# Mutations in a minibinder directed at a SprT-like protein

The target was a SprT-like domain-containing protein from Gammaproteobacteria, and the binder was a 74-residue helical miniprotein. All structures and binding effects described here were computed, and none was measured.

Target sequence: MSAATRSPSDDQIERVRAATARWIVAAREITGATPRRLPVPEVLFDLRGRSAGQAVYAKRSRRCHIRFNAGLLAAYPDDMLAVTVPHEVAHVVVYRLYGMRAKPHGAEWKALMAAFGVDAAACHNMTTTPARRLTQYRYTCGCAEPAWLTSIRHRRAKAGTRYQCRRCRQVLVADPGEDVSS

Starting binder sequence: SVEEKIKELKAHIERLKASSGEEGKRAARALKKRLAYLNDVLENGDLTPEERRELERAIAIGHLVLDVYREENQ

This is the structural model for those sequences.
């Protein structure tokens, strides 16, 4: 899959970060929520496979982050900016306001997408990926961006398994201030 | 007339977002009453499918705004 092996430019990455922030600001304006209630989430580019984006929720800390697919960003930057970014931002907003009470693609999510002016049918090349609630754990290695490990990998890391950052090859260390658990 | 109903709902929403204290409480009650009326319009009104979708979306935003207000003022 050629899209899975491409790397996005720094400009493409920065545009996604800026768009994420802008959509959060728009959501604050729509709902009346404060920046404390709706902070800008961390944004990572470590998602692989066929999914364009994924909202990840930390149950205890109430933190959220978004994973974007780097290969798909490189291949389809306009679709990523126009559809995927507001799609994932809407999931983060609904979670921050309602927690687990709201359905992922329920009335609240749909209302936000409509208020954003985003038509779900506009970008056919991006796979429609259900927002998956995944518990992940924040790890660091010295790179500007953190790594996120699944529950399985996190348990193995606690038991002594060492995982390396794909970018710098240093061993990932659990973020001591982050308790992201299911 | 669905356009007018949505415009009026948006005005209630903006009033609540701009309000605090006793004015905020009055604006919240007004928005809640307006939402109840519009839900009745959804159930009993003679709406086209597009008018129904537009009104449903506007009502959902109204509920989001009311929910945010109530949580910040408890």
């Amino acid at each position: 899959m050629s899209a899975a092996t491409r790397s996005p430019s720094d400009d493409q990455i920065e545009r996604v970060r800026a768009a994420t922030a802008r959509w959060i600001v728009a959501a604050r304006e729509i709902t009346g929520a404060t920046p404390r209630r709706l902070p800008v989430p961390e944004v990572l580019f470590d998602l692989r496979g066929r999914s364009a984006g994924q909202a990840v929720y930390a149950k205890r800390s109430r933190r959220c982050h978004i994973r974007f697919n780097a290969g798909l960003l490189a291949a389809y930057p306009d679709d990523m900016l126009a559809v995927t970014v507001p799609h994932e931002v809407a999931h983060v907003v609904v979670y921050r306001l309602y927690g687990m009470r709201a359905k992922p693609h329920g009335a609240e999510w749909k209302a936000l997408m409509a208020a954003f002016g985003v038509d779900a049918a506009a970008c056919h090349n991006m796979t429609t990926t259900p927002a998956r609630r995944l518990t992940q754990y924040r790890y660091t290695c010295g790179c500007a961006e953190p790594a996120w490990l699944t529950s399985i990998r996190h348990r193995r890391a606690k038991a002594g398994t060492r995982y390396q950052c794909r970018r710098c090859r240093q061993v990932l260390v659990a973020d001591p201030g982050e308790d992201v658990s299911s | 007339s669905v356009e007018e109903k949505i415009k009026e709902l948006k005005a209630h929403i903006e009033r609540l977002k701009a309000s605090s204290g006793e004015e905020g409480k009055r604006a919240a009650r007004a928005l809640k009453k307006r939402l109840a009326y519009l839900n009745d319009v959804l159930e009993n009104g003679d709406l086209t499918p597009e008018e129904r979708r537009e009104l449903e979306r506007a009502i959902a935003i109204g509920h989001l705004v009311l929910d945010v207000y109530r949580e910040e003022n408890q």

The site comprised the target's helix end and loop from E29 to R37, together with helical surfaces around L97, Y98 and E108 to A114. Helix 3 of the binder lay across it, presenting I61, L64, V65 and V68, flanked by R57, D67 and E71, while K17 reached in from helix 1. Each variant was made from, and compared with, the best design up to that point, termed the parent.

## K to Y at position 17

Relative to the parent, K to Y at position 17 greatly weakened the predicted association with the target. In the parent, this lysine donated a hydrogen bond to the backbone of target E29 and rested against target G32. The variant yielded no reliable bound structure. A rigid aromatic ring may be a poor substitute for a flexible chain delivering a positive charge to a helix end.

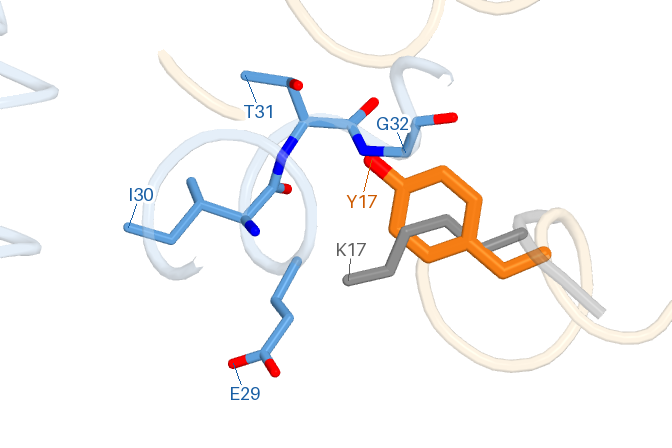
K to Y at position 17, overlaid on the parent complex near target E29 to G32, with the old side chain gray, the new one orange and target residues blue. These views use one predicted model apiece and draw its polar contacts as dashes; a bond that most other predictions lack is treated as absent in the text.

## K to G at position 17 and V to S at position 65

Combining K to G at position 17 with V to S at position 65 was predicted to reduce affinity sharply. The binder could no longer be placed with confidence. Glycine removed the side chain that had reached target E29, while serine put a small polar group where valine had touched target T31. Either loss could have been responsible.

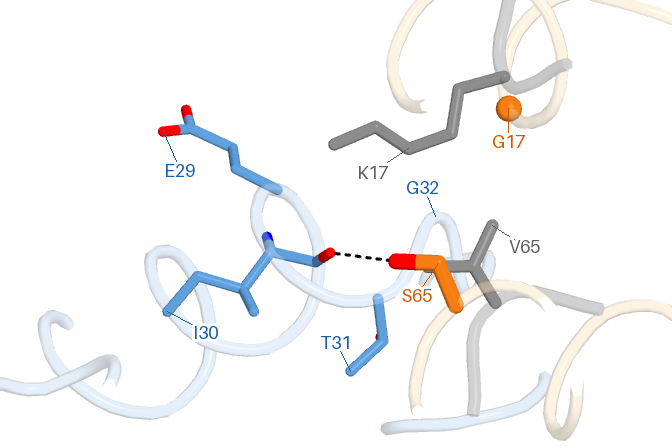
K to G at position 17 and V to S at position 65, with target E29 to G32.

## L to Y at position 64 and E to D at position 71

L to Y at position 64 with E to D at position 71 seemed, in the model, to strongly disfavor complex formation. No dependable binding arrangement emerged. In the parent, L64 sat against target Y98, E108 and L112, and E71 formed salt bridges with target R37 and R101. Tyrosine may have crowded the center of the interface, or the shorter aspartate may have fallen short of the arginines.

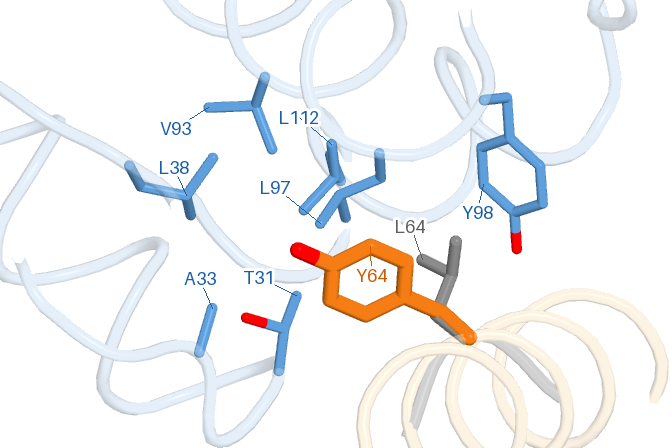
L to Y at position 64, overlaid on the parent complex among target residues including T31, L97, Y98 and L112.

## L to I at position 64

Carrying L to I at position 64, the modelled complex appeared far more stable than that of the parent. Isoleucine kept the contacts with target Y98 and E108 and exchanged target L112 for T31. Because the two residues are isomers, the gain presumably arose from shape, with branching nearer the backbone suiting this recess, although the exchange of contacts alone did not explain its size. This variant became the parent.

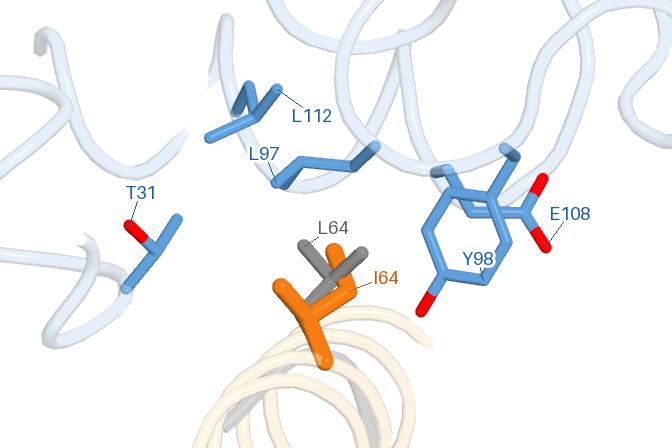
L to I at position 64, with target T31, L97, Y98, E108 and L112.

## R to Q at position 57 and I to E at position 64

Together, R to Q at position 57 and I to E at position 64 severely weakened the computed association. The bound structure became uncertain. Binder R57 had lain against target A111 and A114, and I64 against target T31, Y98 and E108. Burying a carboxylate beside target E108 would probably be costly, but a contribution from the glutamine could not be excluded.

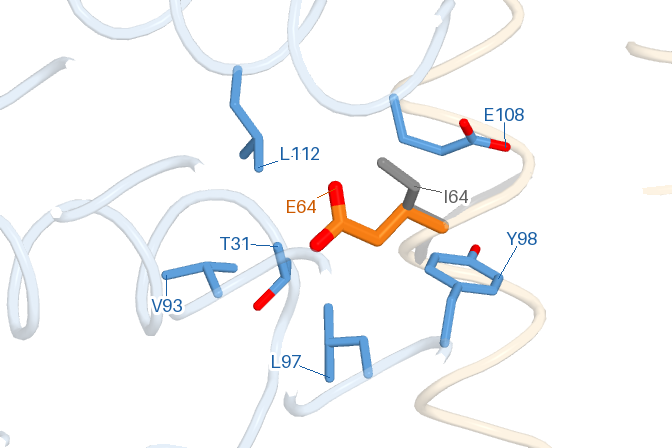
I to E at position 64, overlaid on the parent complex near target T31, Y98, E108 and L112.

## I to V at position 64

I to V at position 64 was predicted to be a strongly affinity-reducing mutation. Valine still touched target T31 and Y98 but no longer reached E108. It shares the branching of isoleucine and lacks just one carbon, suggesting that the side chain had to be long enough to fill the recess.

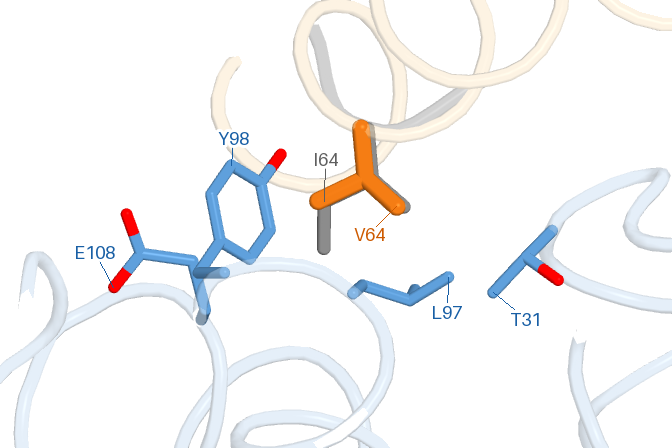
I to V at position 64, with target T31, L97, Y98 and E108.

## I to G at position 64

I to G at position 64 was computed to heavily disfavor complex formation. No credible docked structure was obtained. Glycine offered no side chain to target T31, Y98 or E108, and it may also have loosened helix 3 of the binder.

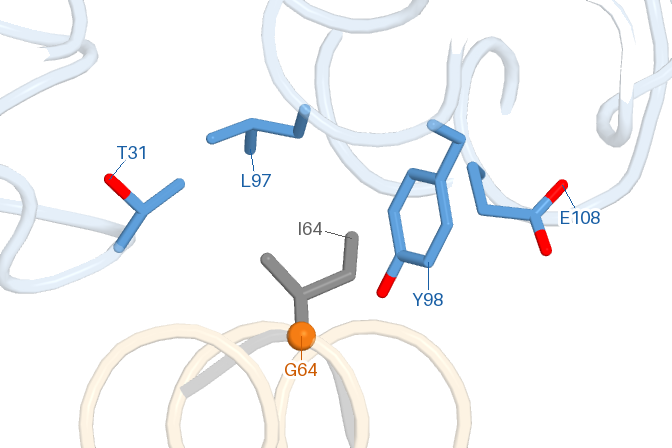
I to G at position 64, overlaid on the parent complex beside target T31, L97, Y98 and E108.

## K to H at position 17 and D to I at position 67

With K to H at position 17 and D to I at position 67, the predicted complex appeared much less stable. Its geometry was unreliable. Both mutations replaced a hydrogen-bonding residue: histidine is shorter than the lysine that had reached target E29, and isoleucine cannot accept the bond that aspartate had received from target Y98. Their effects were not separated.

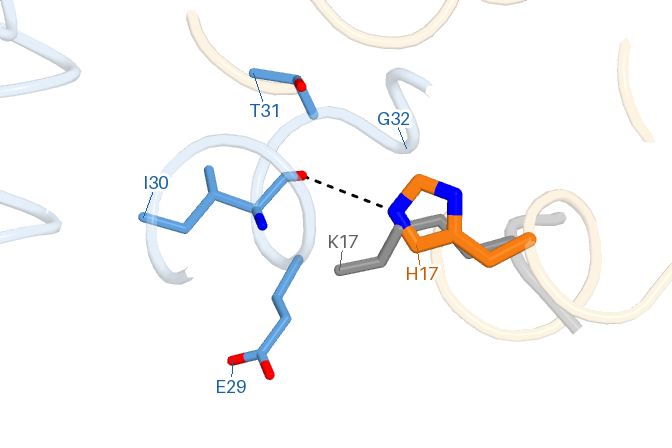
K to H at position 17, with target E29 to G32.

## I to G at position 61 and E to P at position 72

I to G at position 61 plus E to P at position 72 drastically weakened the modelled association. The binder found no well-defined placement. Its I61 had covered target I30 and A111, whereas E72 had only grazed target T34 and R37. Lost hydrophobic packing was a plausible cause, as was disruption of helix 3, since glycine and proline both tend to destabilize helices.

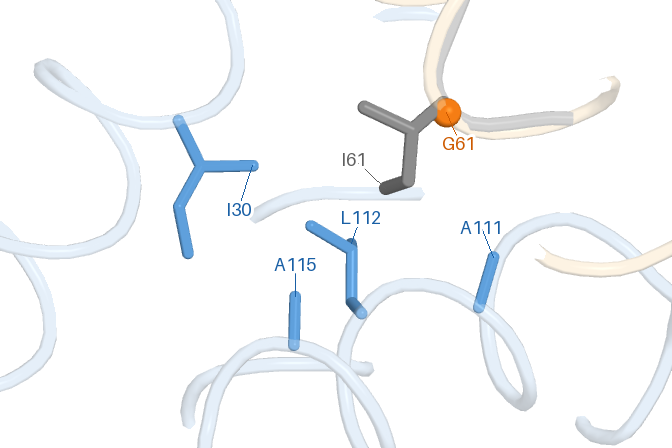
I to G at position 61, overlaid on the parent complex near target I30, A111, L112 and A115.

## L to Y at position 47 and E to Q at position 72

Pairing L to Y at position 47 with E to Q at position 72 enhanced the predicted affinity. Position 47, in a binder loop, made no persistent target contact with either side chain. At position 72, the glancing approach of glutamate gave way to hydrogen bonds with the backbone of target G32 and T34. An amide can donate to backbone carbonyls, which a carboxylate cannot, making glutamine the likelier contributor, although it was not tested alone. Both mutations were carried forward.

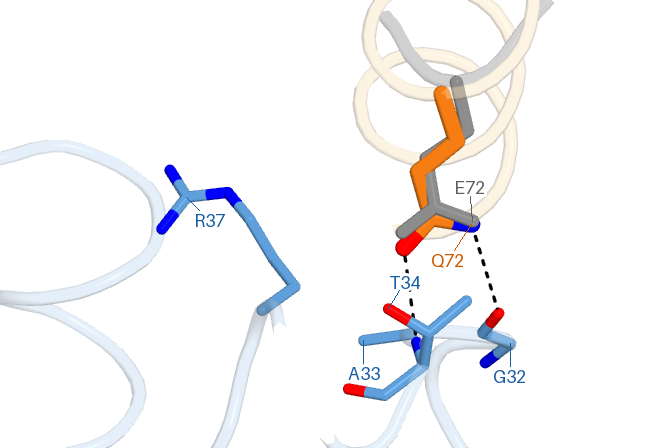
E to Q at position 72, with target G32, A33, T34 and R37.

## R to N at position 57 and A to T at position 60

R to N at position 57 with A to T at position 60 seemed to favor complex formation in the prediction. In this parent, R57 contacted only target A111, whereas asparagine met both A111 and A114. Binder A60 had scarcely reached target A107 and A111, but threonine settled against both and against target E108. These compact side chains may have fitted closely over the alanine-rich helix, with neither earning sole credit. The pair was retained in the new parent.

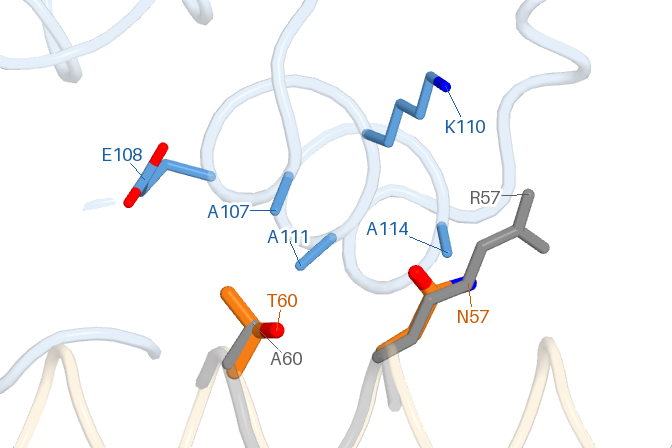
R to N at position 57 and A to T at position 60, with target A107, E108, K110, A111 and A114.

## D to S at position 67 and V to Y at position 68

Carrying D to S at position 67 and V to Y at position 68, the computed complex appeared far less stable. Serine still touched target Y98, but its hydrogen bond went to target R101 instead. Tyrosine kept valine's contacts with target A33 and L97 and extended to R37.

Elsewhere, binder N57 lost target A114, I64 lost target T31 while gaining L112, and E71 stopped lying against target R37 while gaining a salt bridge with target R62. Such scattered changes suggested that the helix had shifted, perhaps pushed by the larger ring or released by the missing Y98 bond.

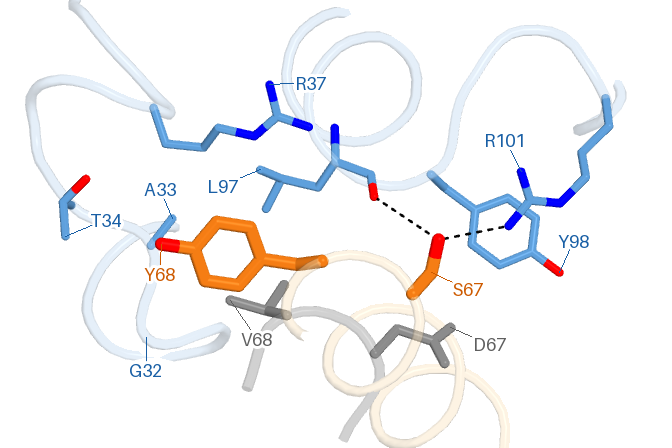
V to Y at position 68 and D to S at position 67, with target residues including A33, R37, L97, Y98 and R101.

## K to R at position 17 and T to D at position 60

K to R at position 17 with T to D at position 60 weakened the predicted association. Arginine kept the backbone hydrogen bond to target E29, added one to target I30, and leaned on I30 instead of G32. Binder I61 also gained target A115. Aspartate, however, only brushed target A107 and A111 and lost threonine's contact with E108. Poorer packing and repulsion from that glutamate may have outweighed the gains, though arginine's own effect remained unknown.

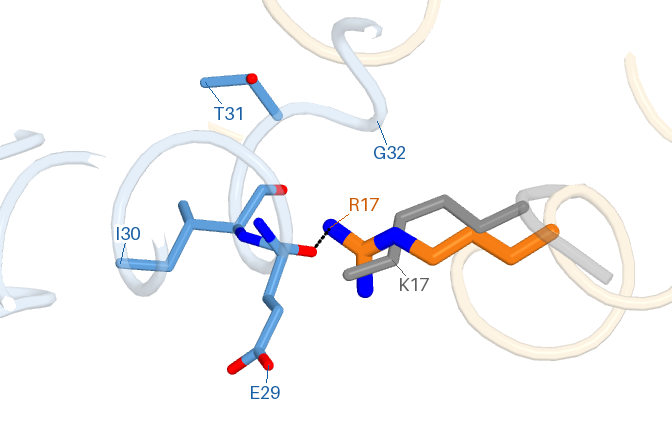
K to R at position 17, with the parent binder overlaid on the variant complex near target E29 to G32.

## K to V at position 17 and D to W at position 67

The combination of K to V at position 17 and D to W at position 67 was predicted to lower affinity greatly. No trustworthy complex resulted. Valine has no side-chain donor for the backbone of target E29, and tryptophan put a bulky ring in place of the acceptor for target Y98. Either change might have sufficed.

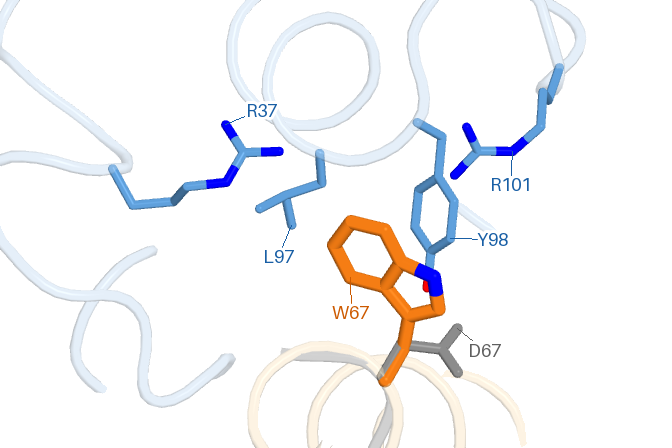
D to W at position 67, overlaid on the parent complex near target R37, L97, Y98 and R101.

## I to M at position 64 and Q to R at position 72

I to M at position 64 with Q to R at position 72 seemed to leave modelled complex formation essentially unaffected. Methionine retained target Y98 and E108 and traded T31 for L112. Arginine kept the backbone hydrogen bond to target G32 but simply rested against T34, and binder V68 gained contact with target G32. Both substitutions may have been tolerated, or their effects may have canceled. The parent was kept.

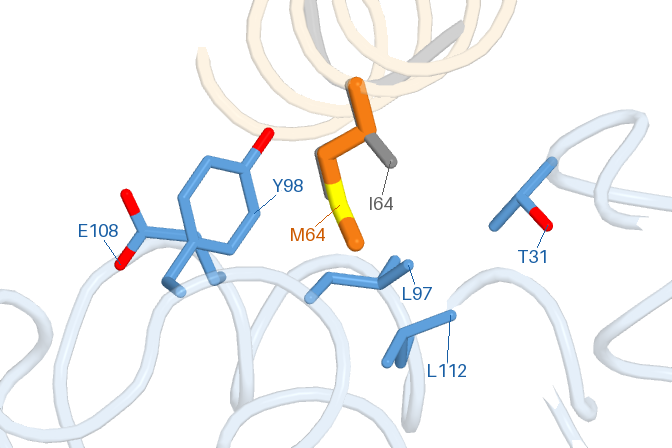
I to M at position 64, with target T31, L97, Y98, E108 and L112.

## T to V at position 60 and I to M at position 64

With T to V at position 60 and I to M at position 64, the predicted complex appeared about as stable as that of the parent. Valine reproduced threonine's contacts with target A107, E108 and A111, suggesting that shape mattered more than the hydroxyl. Methionine again touched target Y98, E108 and L112. Leucine had touched the same residues, so contact partners alone did not explain the preferences at position 64. The parent was again kept.

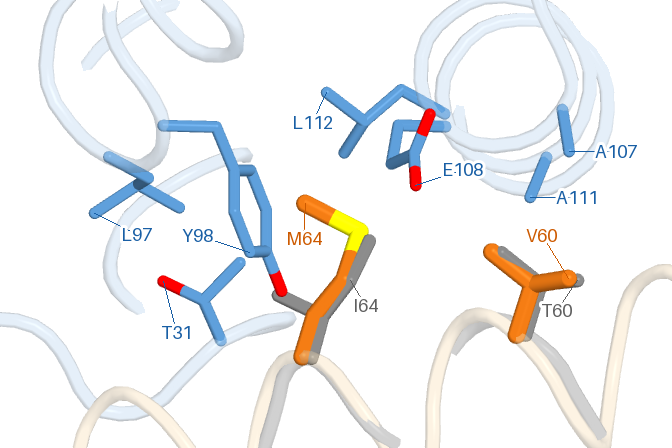
I to M at position 64 and T to V at position 60, with target residues including Y98, A107, E108, A111 and L112.

## The final design

The best design carried L to Y at position 47, R to N at position 57, A to T at position 60, L to I at position 64 and E to Q at position 72. It was predicted to bind far better than the starting design, with a confidently modelled interface.

Final binder sequence: SVEEKIKELKAHIERLKASSGEEGKRAARALKKRLAYLNDVLENGDYTPEERRELENAITIGHIVLDVYREQNQ

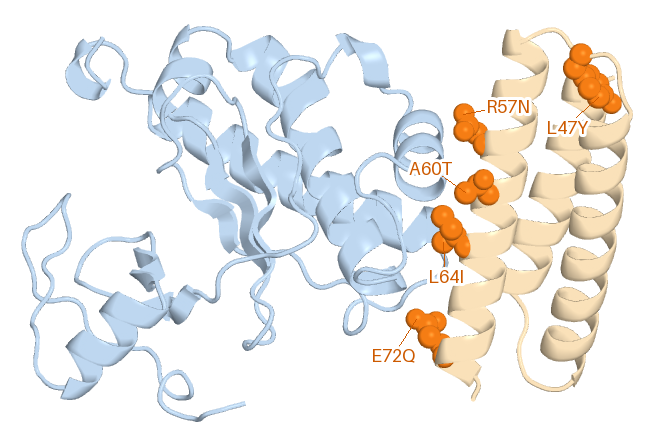
The final complex, with the target pale blue, the binder pale orange and side chains that differ from the start as orange spheres.

## What the predictions favored against this target

The predictions favored a binder helix with a closely fitted aliphatic center. The clearest preference was for isoleucine at position 64, against target T31, Y98 and E108. Methionine appeared acceptable in paired mutations, whereas leucine, valine and glycine were much poorer. Binder I61, V65 and V68 completed the patch over target I30, T31, A33, L97 and A111. Toward the target's alanine-rich helix, the favored design placed a compact asparagine at position 57 and a small branched threonine at position 60, where valine also seemed to fit.

Polar residues secured the edges: binder K17 donated to the backbone of target E29, D67 accepted from target Y98, E71 paired with target R37, and Q72 bonded to the backbone of target G32 and T34. On evidence drawn mostly from paired mutations, the predictions argued against acids at binder positions 60 and 64, aromatic rings at 17, 64, 67 and 68, glycine or proline in helix 3, and loss of the hydrogen bonds to target E29 and Y98.